The target was Cu-Zn superoxide dismutase, an enzyme that converts superoxide into oxygen and hydrogen peroxide. The site was a patch of strands and neighbouring loops, rich in acidic residues and lysines, with a methionine among them.

Target sequence: MAIVAIGVLCGASAAQADLTVPIAQATEHGPGKALGQITISESEYGLVFTPDIKGLKPGLHGFHVHEKPSCDPAEKDGKMTPAGGAGPHLDPDGAGKHGAPWGDGHLGDLPALYVAEDGTATHPVLAPRLNKLSQVEGHALMLHEGGDNYSDHPMKLGGGGGRFACGVVKQP

The binder was an antibody Fv with this starting sequence: VH: QVQLVQSGAEVKKPGASVKVSCKAFGYTFTDYAIHWVRQAPGQGLEWVGWINPKAGITNYAQKFQGRVTMTRDTSISTAYMELSRLRSDDTAVYYCARLGRSYDDPSGLAYWGQGTMVTVSS VL: DIQMTQSPSSVSASVGDRVTIACRASQSISRYLNWYQQRPGKAPQLLIYAASKLQSGVPSRFSGSGSGTDFTLTINSLQPEDFATYYCQQNWDKGKTFGGGTKLEIK

In silico complex, binder last:
Amino acid sequence: MAIVAIGVLCGASAAQADLTVPIAQATEHGPGKALGQITISESEYGLVFTPDIKGLKPGLHGFHVHEKPSCDPAEKDGKMTPAGGAGPHLDPDGAGKHGAPWGDGHLGDLPALYVAEDGTATHPVLAPRLNKLSQVEGHALMLHEGGDNYSDHPMKLGGGGGRFACGVVKQP
Amino acid sequence: QVQLVQSGAEVKKPGASVKVSCKAFGYTFTDYAIHWVRQAPGQGLEWVGWINPKAGITNYAQKFQGRVTMTRDTSISTAYMELSRLRSDDTAVYYCARLGRSYDDPSGLAYWGQGTMVTVSS
Amino acid sequence: DIQMTQSPSSVSASVGDRVTIACRASQSISRYLNWYQQRPGKAPQLLIYAASKLQSGVPSRFSGSGSGTDFTLTINSLQPEDFATYYCQQNWDKGKTFGGGTKLEIK
């Protein structure tokens, strides 16, 4: 009597390796004090950015993907600038404007990060227009000193101002 | 008015070093990098490197690594470029330059010194 | 290093002509491309930055276009003062490389 083995085809999705991005202060002399890290993971609804960072002022801080994989000081708008080597907000489609994470502005325009009263940021945000880790690999993450109103008005780039913290998202 | 004023012409023998100066006027010297660009007679432009005057950080073109040293004296708003182990093919005009201002755009070198001729006689 | 290739190396033209000069990067440099004019015996002068932005004081007959690897400088209605050498420069990476130049001569 032959025993027929029924093979169960289990379609296992390949595990998506999360990206861990070390975050340091942006200083005029290069990356400064380590502040922690941000983990980037894929979801059905977009990339999820999960901070584990401290030493920040409480409130909302502008948070963006920048074009170049550098946190070194460099010229920005002609002037030497902390984390200027990161270049502008990631904008592969040439939107040419700052906007909401769900809008028609730079692709790199992310939801602002919330910093609790104790100076820590741990609350995740979701970027609905980014859905693959490869879209952020080879770029930089930037936290700004100010907030983000998701507009170029009244202040350009959401009013975030100076570049406070930066981390390079390494190439695979 | 932004102005960059360079030191005078130099004549050197092969194997020597030369140090060219660039004095800045009309802006906050420590806010902007000074770039160095050279041009051999009848030839094109060649980027040598830049110095960030505030931090003293430098960035050199690969061709010049190990032979060029850029420094500055912030008390007199002056940048320097020193090129060592000179060869006859280092004969060129050496320019200092600074980026112009831009807003959300990459910048270009809007301000140039008058150039310094360095002649390396064999 | 990112290589910048200009073509042609020289061009002859007459006053009033339209001239186009090409610059190609060995890899994408986005819009990080500058154009300079150099008259004989003078320091270079910035014409175009960010591939297409006209520097202050530059006549509107100059224009730049392109992104990625292929860029063009266009000079409409040449004037006598436009006979000079033109250089592109990438400003994407740390190397800041210039093209080889294009000499524009009177015909």

All structures and binding effects here were computed and would need confirming by experiment. Binder residues are marked HC for the heavy chain or LC for the light chain, and unmarked residues belong to the target. Numbering runs sequentially along each chain rather than by an antibody scheme. Each mutant was made from, and compared with, the best design so far, called the baseline.

In the starting model, the HC loops gathered around Glu75, Gly78, Lys79 and Met80, with salt bridges reaching out to Glu28 and Lys156. The LC met Glu67, Lys68 and Asp72.

Swapping HC alanine 55 to asparagine moved predicted binding sharply upward. In CDR-H2, the alanine had only grazed Glu28 and His29. The asparagine formed a hydrogen bond to the backbone of Glu28 and rested against His29. Its longer, polar side chain probably bridged a gap that a methyl group could not, and an amide is a natural partner for exposed backbone. This mutant became the baseline.

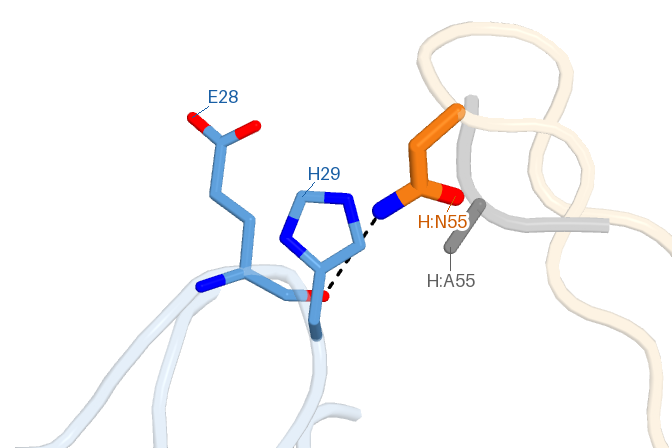
HC alanine 55 to asparagine beside Glu28 and His29, with the old side chain in gray, the new one in orange and target residues in blue. Each close-up shows one of several predicted models, with close polar atoms joined by dashes; the text goes by what most predictions agree on, which may be fewer bonds.

With HC alanine 33 changed to phenylalanine, predicted binding improved. This CDR-H1 position already lay against Glu75 and Met80. The phenylalanine kept both contacts, and its backbone now formed a hydrogen bond with that of Gly78. A broad ring plausibly covered the methionine and the nonpolar stem of the glutamate more fully. The surroundings shifted too: HC Asp31, HC Trp50 and HC Asn52 lost contacts with Met80, while HC Ser102 gained hydrogen bonds to Asp77 and Lys156, and HC Tyr103 settled against Lys97. The swap was carried forward.

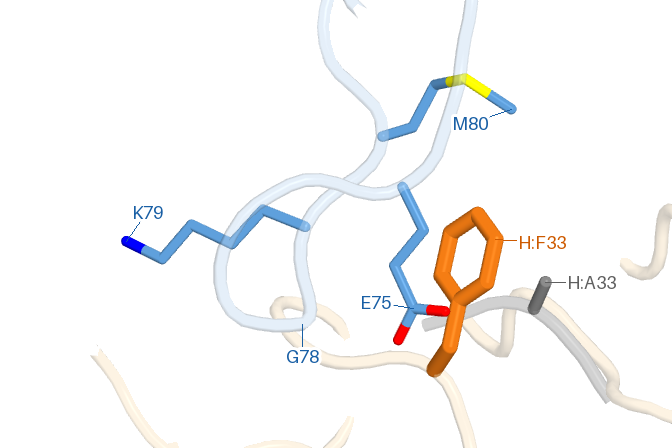
HC alanine 33 to phenylalanine, with Glu75, Gly78, Lys79 and Met80 of the target.

Against that baseline, HC phenylalanine 33 to asparagine was predicted to be much weaker. The asparagine still touched Glu75 and Met80 and added a hydrogen bond to Glu75, but the backbone bond to Gly78 disappeared. So did the packing of HC His35 on Glu75 and the bonds HC Ser102 had just gained. New salt bridges from HC Lys54 to Glu28 and HC Arg101 to Asp77 did not compensate, suggesting that a small amide was a poor substitute for the ring's surface. The phenylalanine stayed.

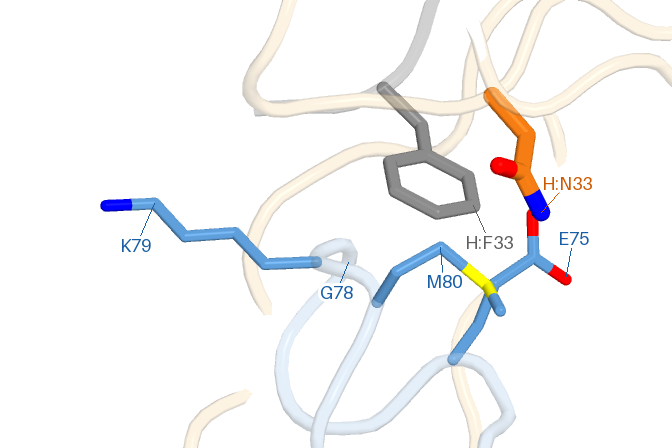
HC phenylalanine 33 to asparagine, with Glu75, Gly78, Lys79 and Met80 of the target.

Swapping LC tyrosine 32 to glycine shifted computed binding upward. The tyrosine, in CDR-L1, had hydrogen bonded to Glu67 and leaned on Lys68, whereas the glycine made no lasting contact. The gains came elsewhere. Neighbouring LC Arg31 formed a salt bridge with Asp91 and a hydrogen bond to its backbone, and the backbone of HC Asp104 bonded to Lys76, although HC Arg101 and HC Ser102 gave up contacts with Asp77. Removing the ring may have provided the room or flexibility for a better overall fit. The glycine joined the two HC swaps in the baseline.

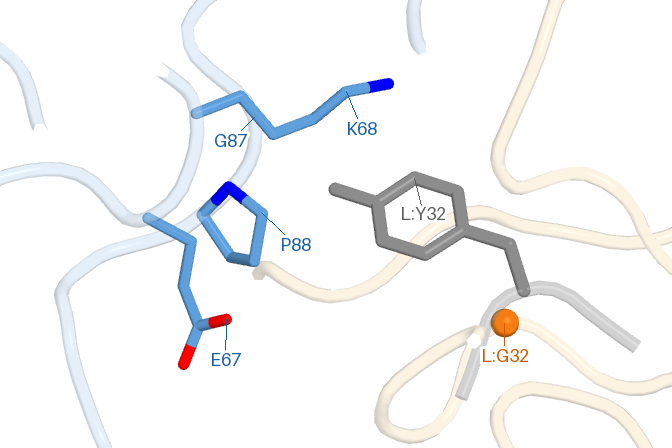
LC tyrosine 32 to glycine, near target residues Glu67, Lys68, Gly87 and Pro88.

Predicted binding worsened greatly with HC glycine 100 changed to arginine. The glycine, in CDR-H3, had made only glancing contact with Asp77 and Gly78. The mutant could not be placed on the target with confidence, so there were no new contacts to explain the result. The loop may have needed glycine's small size or backbone freedom, and the swap was dropped.

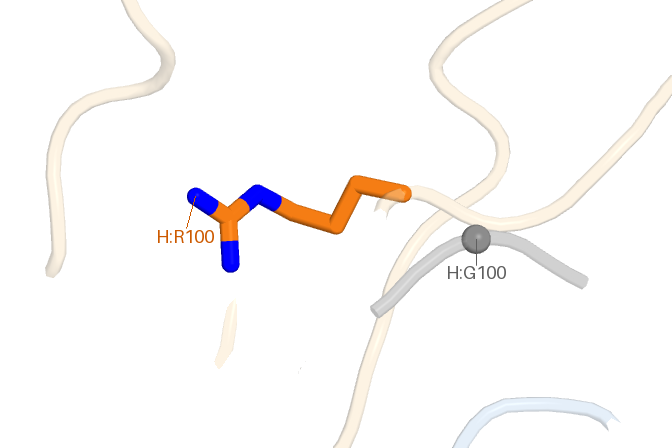
HC glycine 100 to arginine, with no target residue near enough to be drawn.

HC phenylalanine 33 to lysine gave far weaker modelled binding than the baseline. Where the ring had sat against Glu75 and Met80, the lysine yielded no reliable bound arrangement. A positive charge might have seemed a match for Glu75, but a flexible, charged chain probably could not reproduce the ring's packing. The baseline was unchanged.

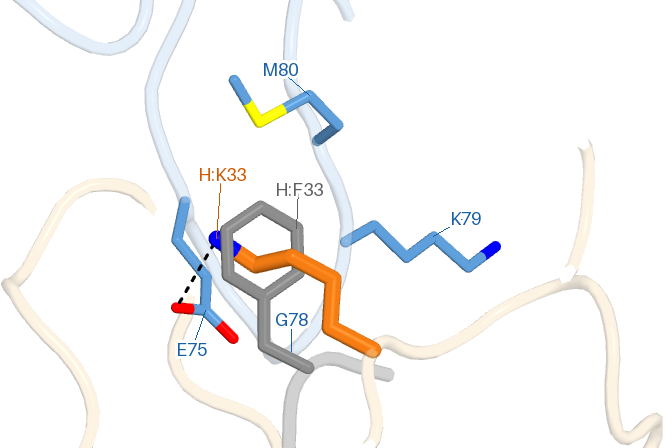
HC phenylalanine 33 to lysine, with Glu75, Gly78, Lys79 and Met80 of the target.

Swapping HC arginine 101 to isoleucine sent predicted binding steeply downward. The arginine, in CDR-H3, had only brushed Asp77, and the isoleucine packed against it. Further along the loop, however, HC Tyr103 lost its contacts with Lys97 and His98 and made backbone bonds to Lys76 and Asp77, while HC Ser102 lost its bond to Lys156. The arginine may have helped by supporting the loop's shape or by placing positive charge near an aspartate, despite touching little itself. It was retained.

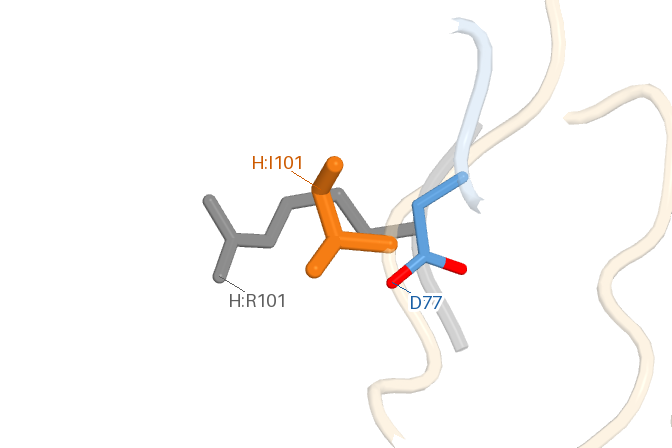
HC arginine 101 to isoleucine, beside target Asp77.

With LC arginine 31 changed to asparagine, computed binding worsened markedly. This CDR-L1 arginine had held Asp91 by both side chain and backbone. The asparagine, shorter and uncharged, found no stable partner. The effect extended to the other chain, where HC Tyr103 again let go of Lys97 and His98, and HC Ser102 of Lys156. The link to Asp91 therefore seemed to help position the whole Fv, and the arginine was kept.

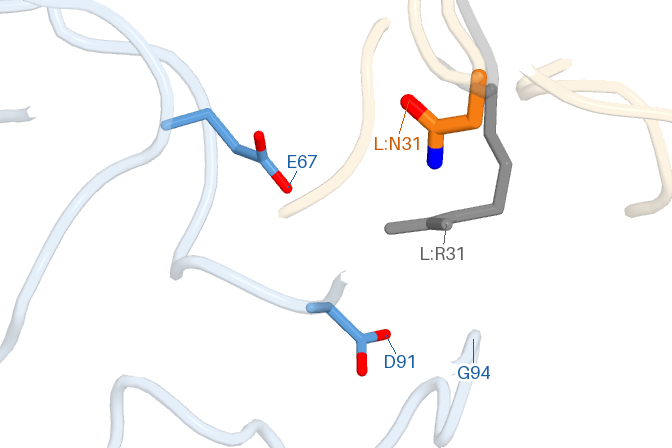
LC arginine 31 to asparagine, near target residues Glu67, Asp91 and Gly94.

Compared with the baseline, HC tyrosine 103 to phenylalanine was predicted to bind much more weakly. The tyrosine, in CDR-H3, had nestled among Lys97, His106, Asp152, Lys156 and Leu157, with hydrogen bonds to Asp152 and the backbone of His98. Lacking the hydroxyl, phenylalanine lost those bonds and packed only on Lys156, while its backbone bonded to Lys76 and Asp77. HC Asp104 also lost its hold on Lys76. The hydroxyl apparently secured the ring among these target loops, and the swap was not adopted.

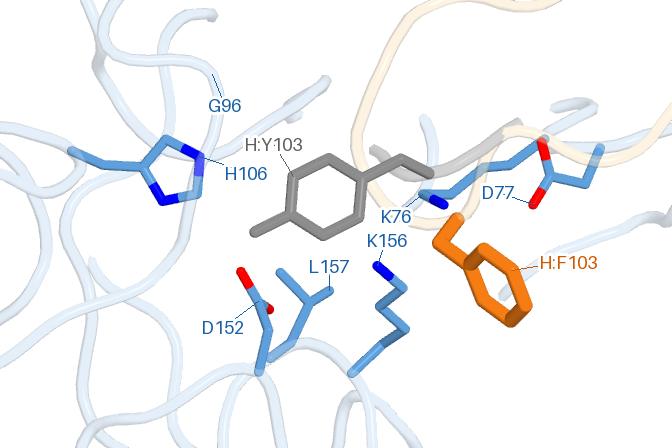
HC tyrosine 103 to phenylalanine, with target residues including His106, Asp152, Lys156 and Leu157.

Swapping HC phenylalanine 33 to arginine drove expected binding far downward. No trustworthy pose emerged to compare with the ring's contacts on Glu75, Gly78 and Met80. As with lysine, the likely difficulty was fitting a long, charged side chain where nonpolar packing had been. Phenylalanine remained in place.

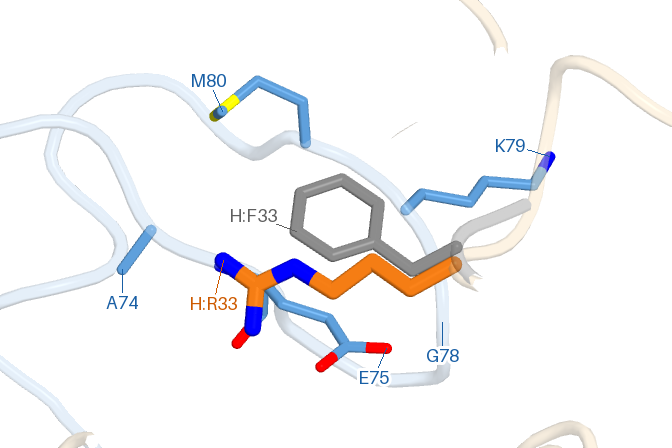
HC phenylalanine 33 to arginine, with the mutant laid onto the earlier design's pose near Ala74, Glu75, Gly78, Lys79 and Met80.

Modelled binding worsened severely with HC phenylalanine 33 changed to leucine. The leucine preserved the packing on Glu75 and Met80 and the backbone bond to Gly78, and HC Arg101 gained contact with Asp77, so the contacts did not explain the loss. Together with the other swaps at this position, the result suggested that the ring's size or flat shape mattered beyond simple hydrophobicity. The baseline stood.

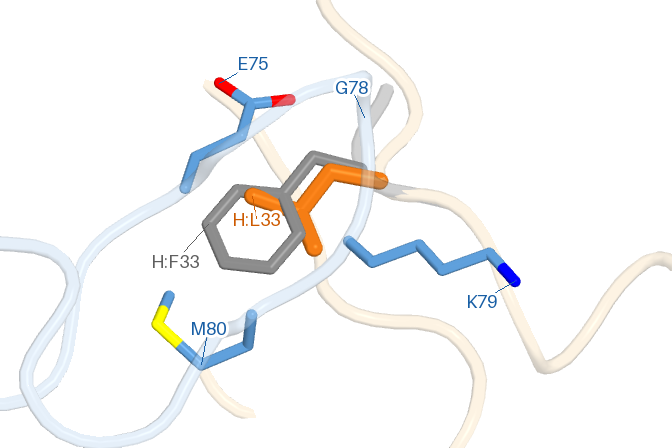
HC phenylalanine 33 to leucine, with Glu75, Gly78, Lys79 and Met80 of the target.

HC tyrosine 103 to aspartate came out far weaker than the baseline in the prediction. The aspartate made backbone bonds to Lys76 and Asp77 and touched Lys156, but abandoned the tyrosine's other partners. LC Arg31 lost its bond to the Asp91 backbone, and a new salt bridge from HC Asp104 to Arg163 did not make up the difference. Aspartate was probably too short to span the tyrosine's site, and its charge would not suit Asp152. The mutant was set aside.

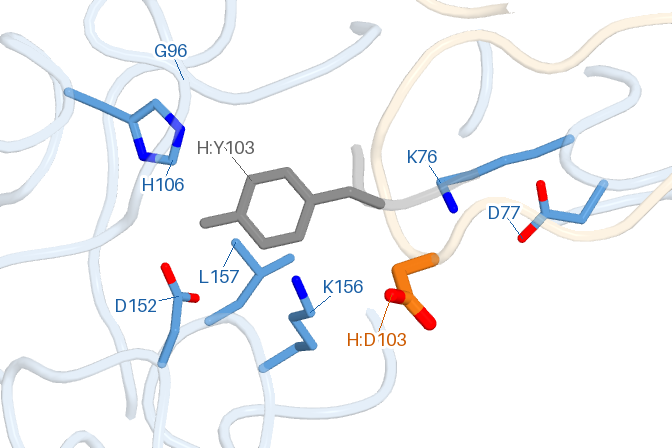
HC tyrosine 103 to aspartate, with target residues including Lys76, Asp77, Asp152 and Lys156.

Swapping HC tyrosine 103 to asparagine pushed predicted binding strongly downward. Its contacts matched those of the aspartate, and HC Asp104 lost its backbone bond and salt bridge to Lys76. Since a neutral residue also fared poorly, charge alone was unlikely to explain the aspartate result. All the replacements pointed to a need for the ring and its hydroxyl together, and the tyrosine stayed.

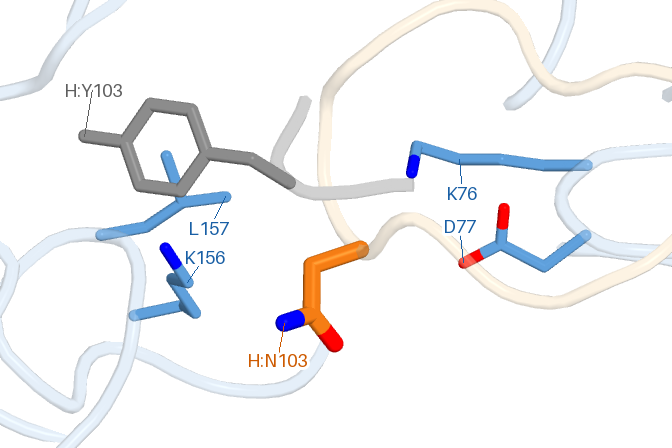
HC tyrosine 103 to asparagine, with the old binder laid onto the new pose near Lys76, Asp77, Lys156 and Leu157.

With HC serine 102 changed to aspartate, computed binding worsened by a wide margin. The backbone of this CDR-H3 serine had bonded to both Asp77 and Lys156, linking two parts of the site. The mutant's placement was too uncertain to read contacts from. Repulsion from Asp77 or distortion of the loop were possible causes, and the swap was discarded.

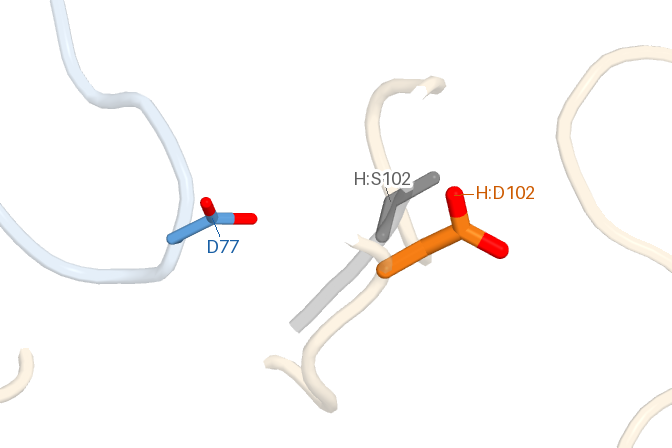
HC serine 102 to aspartate, beside target Asp77.

The best design overall combined HC alanine 55 to asparagine, HC alanine 33 to phenylalanine and LC tyrosine 32 to glycine. It was predicted to bind far better than the start, and its interface was modelled with confidence.

Final sequence: VH: QVQLVQSGAEVKKPGASVKVSCKAFGYTFTDYFIHWVRQAPGQGLEWVGWINPKNGITNYAQKFQGRVTMTRDTSISTAYMELSRLRSDDTAVYYCARLGRSYDDPSGLAYWGQGTMVTVSS VL: DIQMTQSPSSVSASVGDRVTIACRASQSISRGLNWYQQRPGKAPQLLIYAASKLQSGVPSRFSGSGSGTDFTLTINSLQPEDFATYYCQQNWDKGKTFGGGTKLEIK

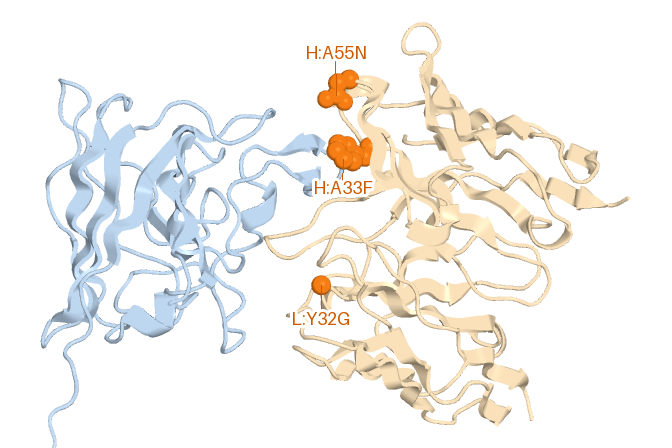
The whole final complex, with the target in pale blue, the binder in pale orange and the side chains that differ from the start as orange spheres.

The predictions favored a binder built around two aromatic residues. HC Phe33 lay against Glu75 and Met80, supported by HC Tyr32, HC His35 and HC Leu99 along the same stretch of the target. HC Tyr103 reached into the adjoining loops, bonding to His98 and Asp152. Around them, HC Asp104 paired with Lys76, LC Arg31 paired with Asp91, and LC Trp92 covered Glu67, Lys68 and Pro88, though of these only the arginine was tested. Glycine was preferred to tyrosine at LC 32. Asparagine was strongly preferred to alanine at HC 55, even though it was not among the main contacts in the final model.

The predictions disfavored small polar, positively charged or aliphatic replacements for HC Phe33, loss of the hydroxyl or ring at HC 103, and a short neutral residue at LC 31. They also favored leaving HC Gly100, HC Arg101 and HC Ser102 alone, probably because this part of CDR-H3 positioned the tyrosine that followed. On this highly charged surface, a nearby opposite charge was not enough to justify a swap, and the best modelled binding came with both aromatic residues seated and the salt bridges to Lys76 and Asp91 intact.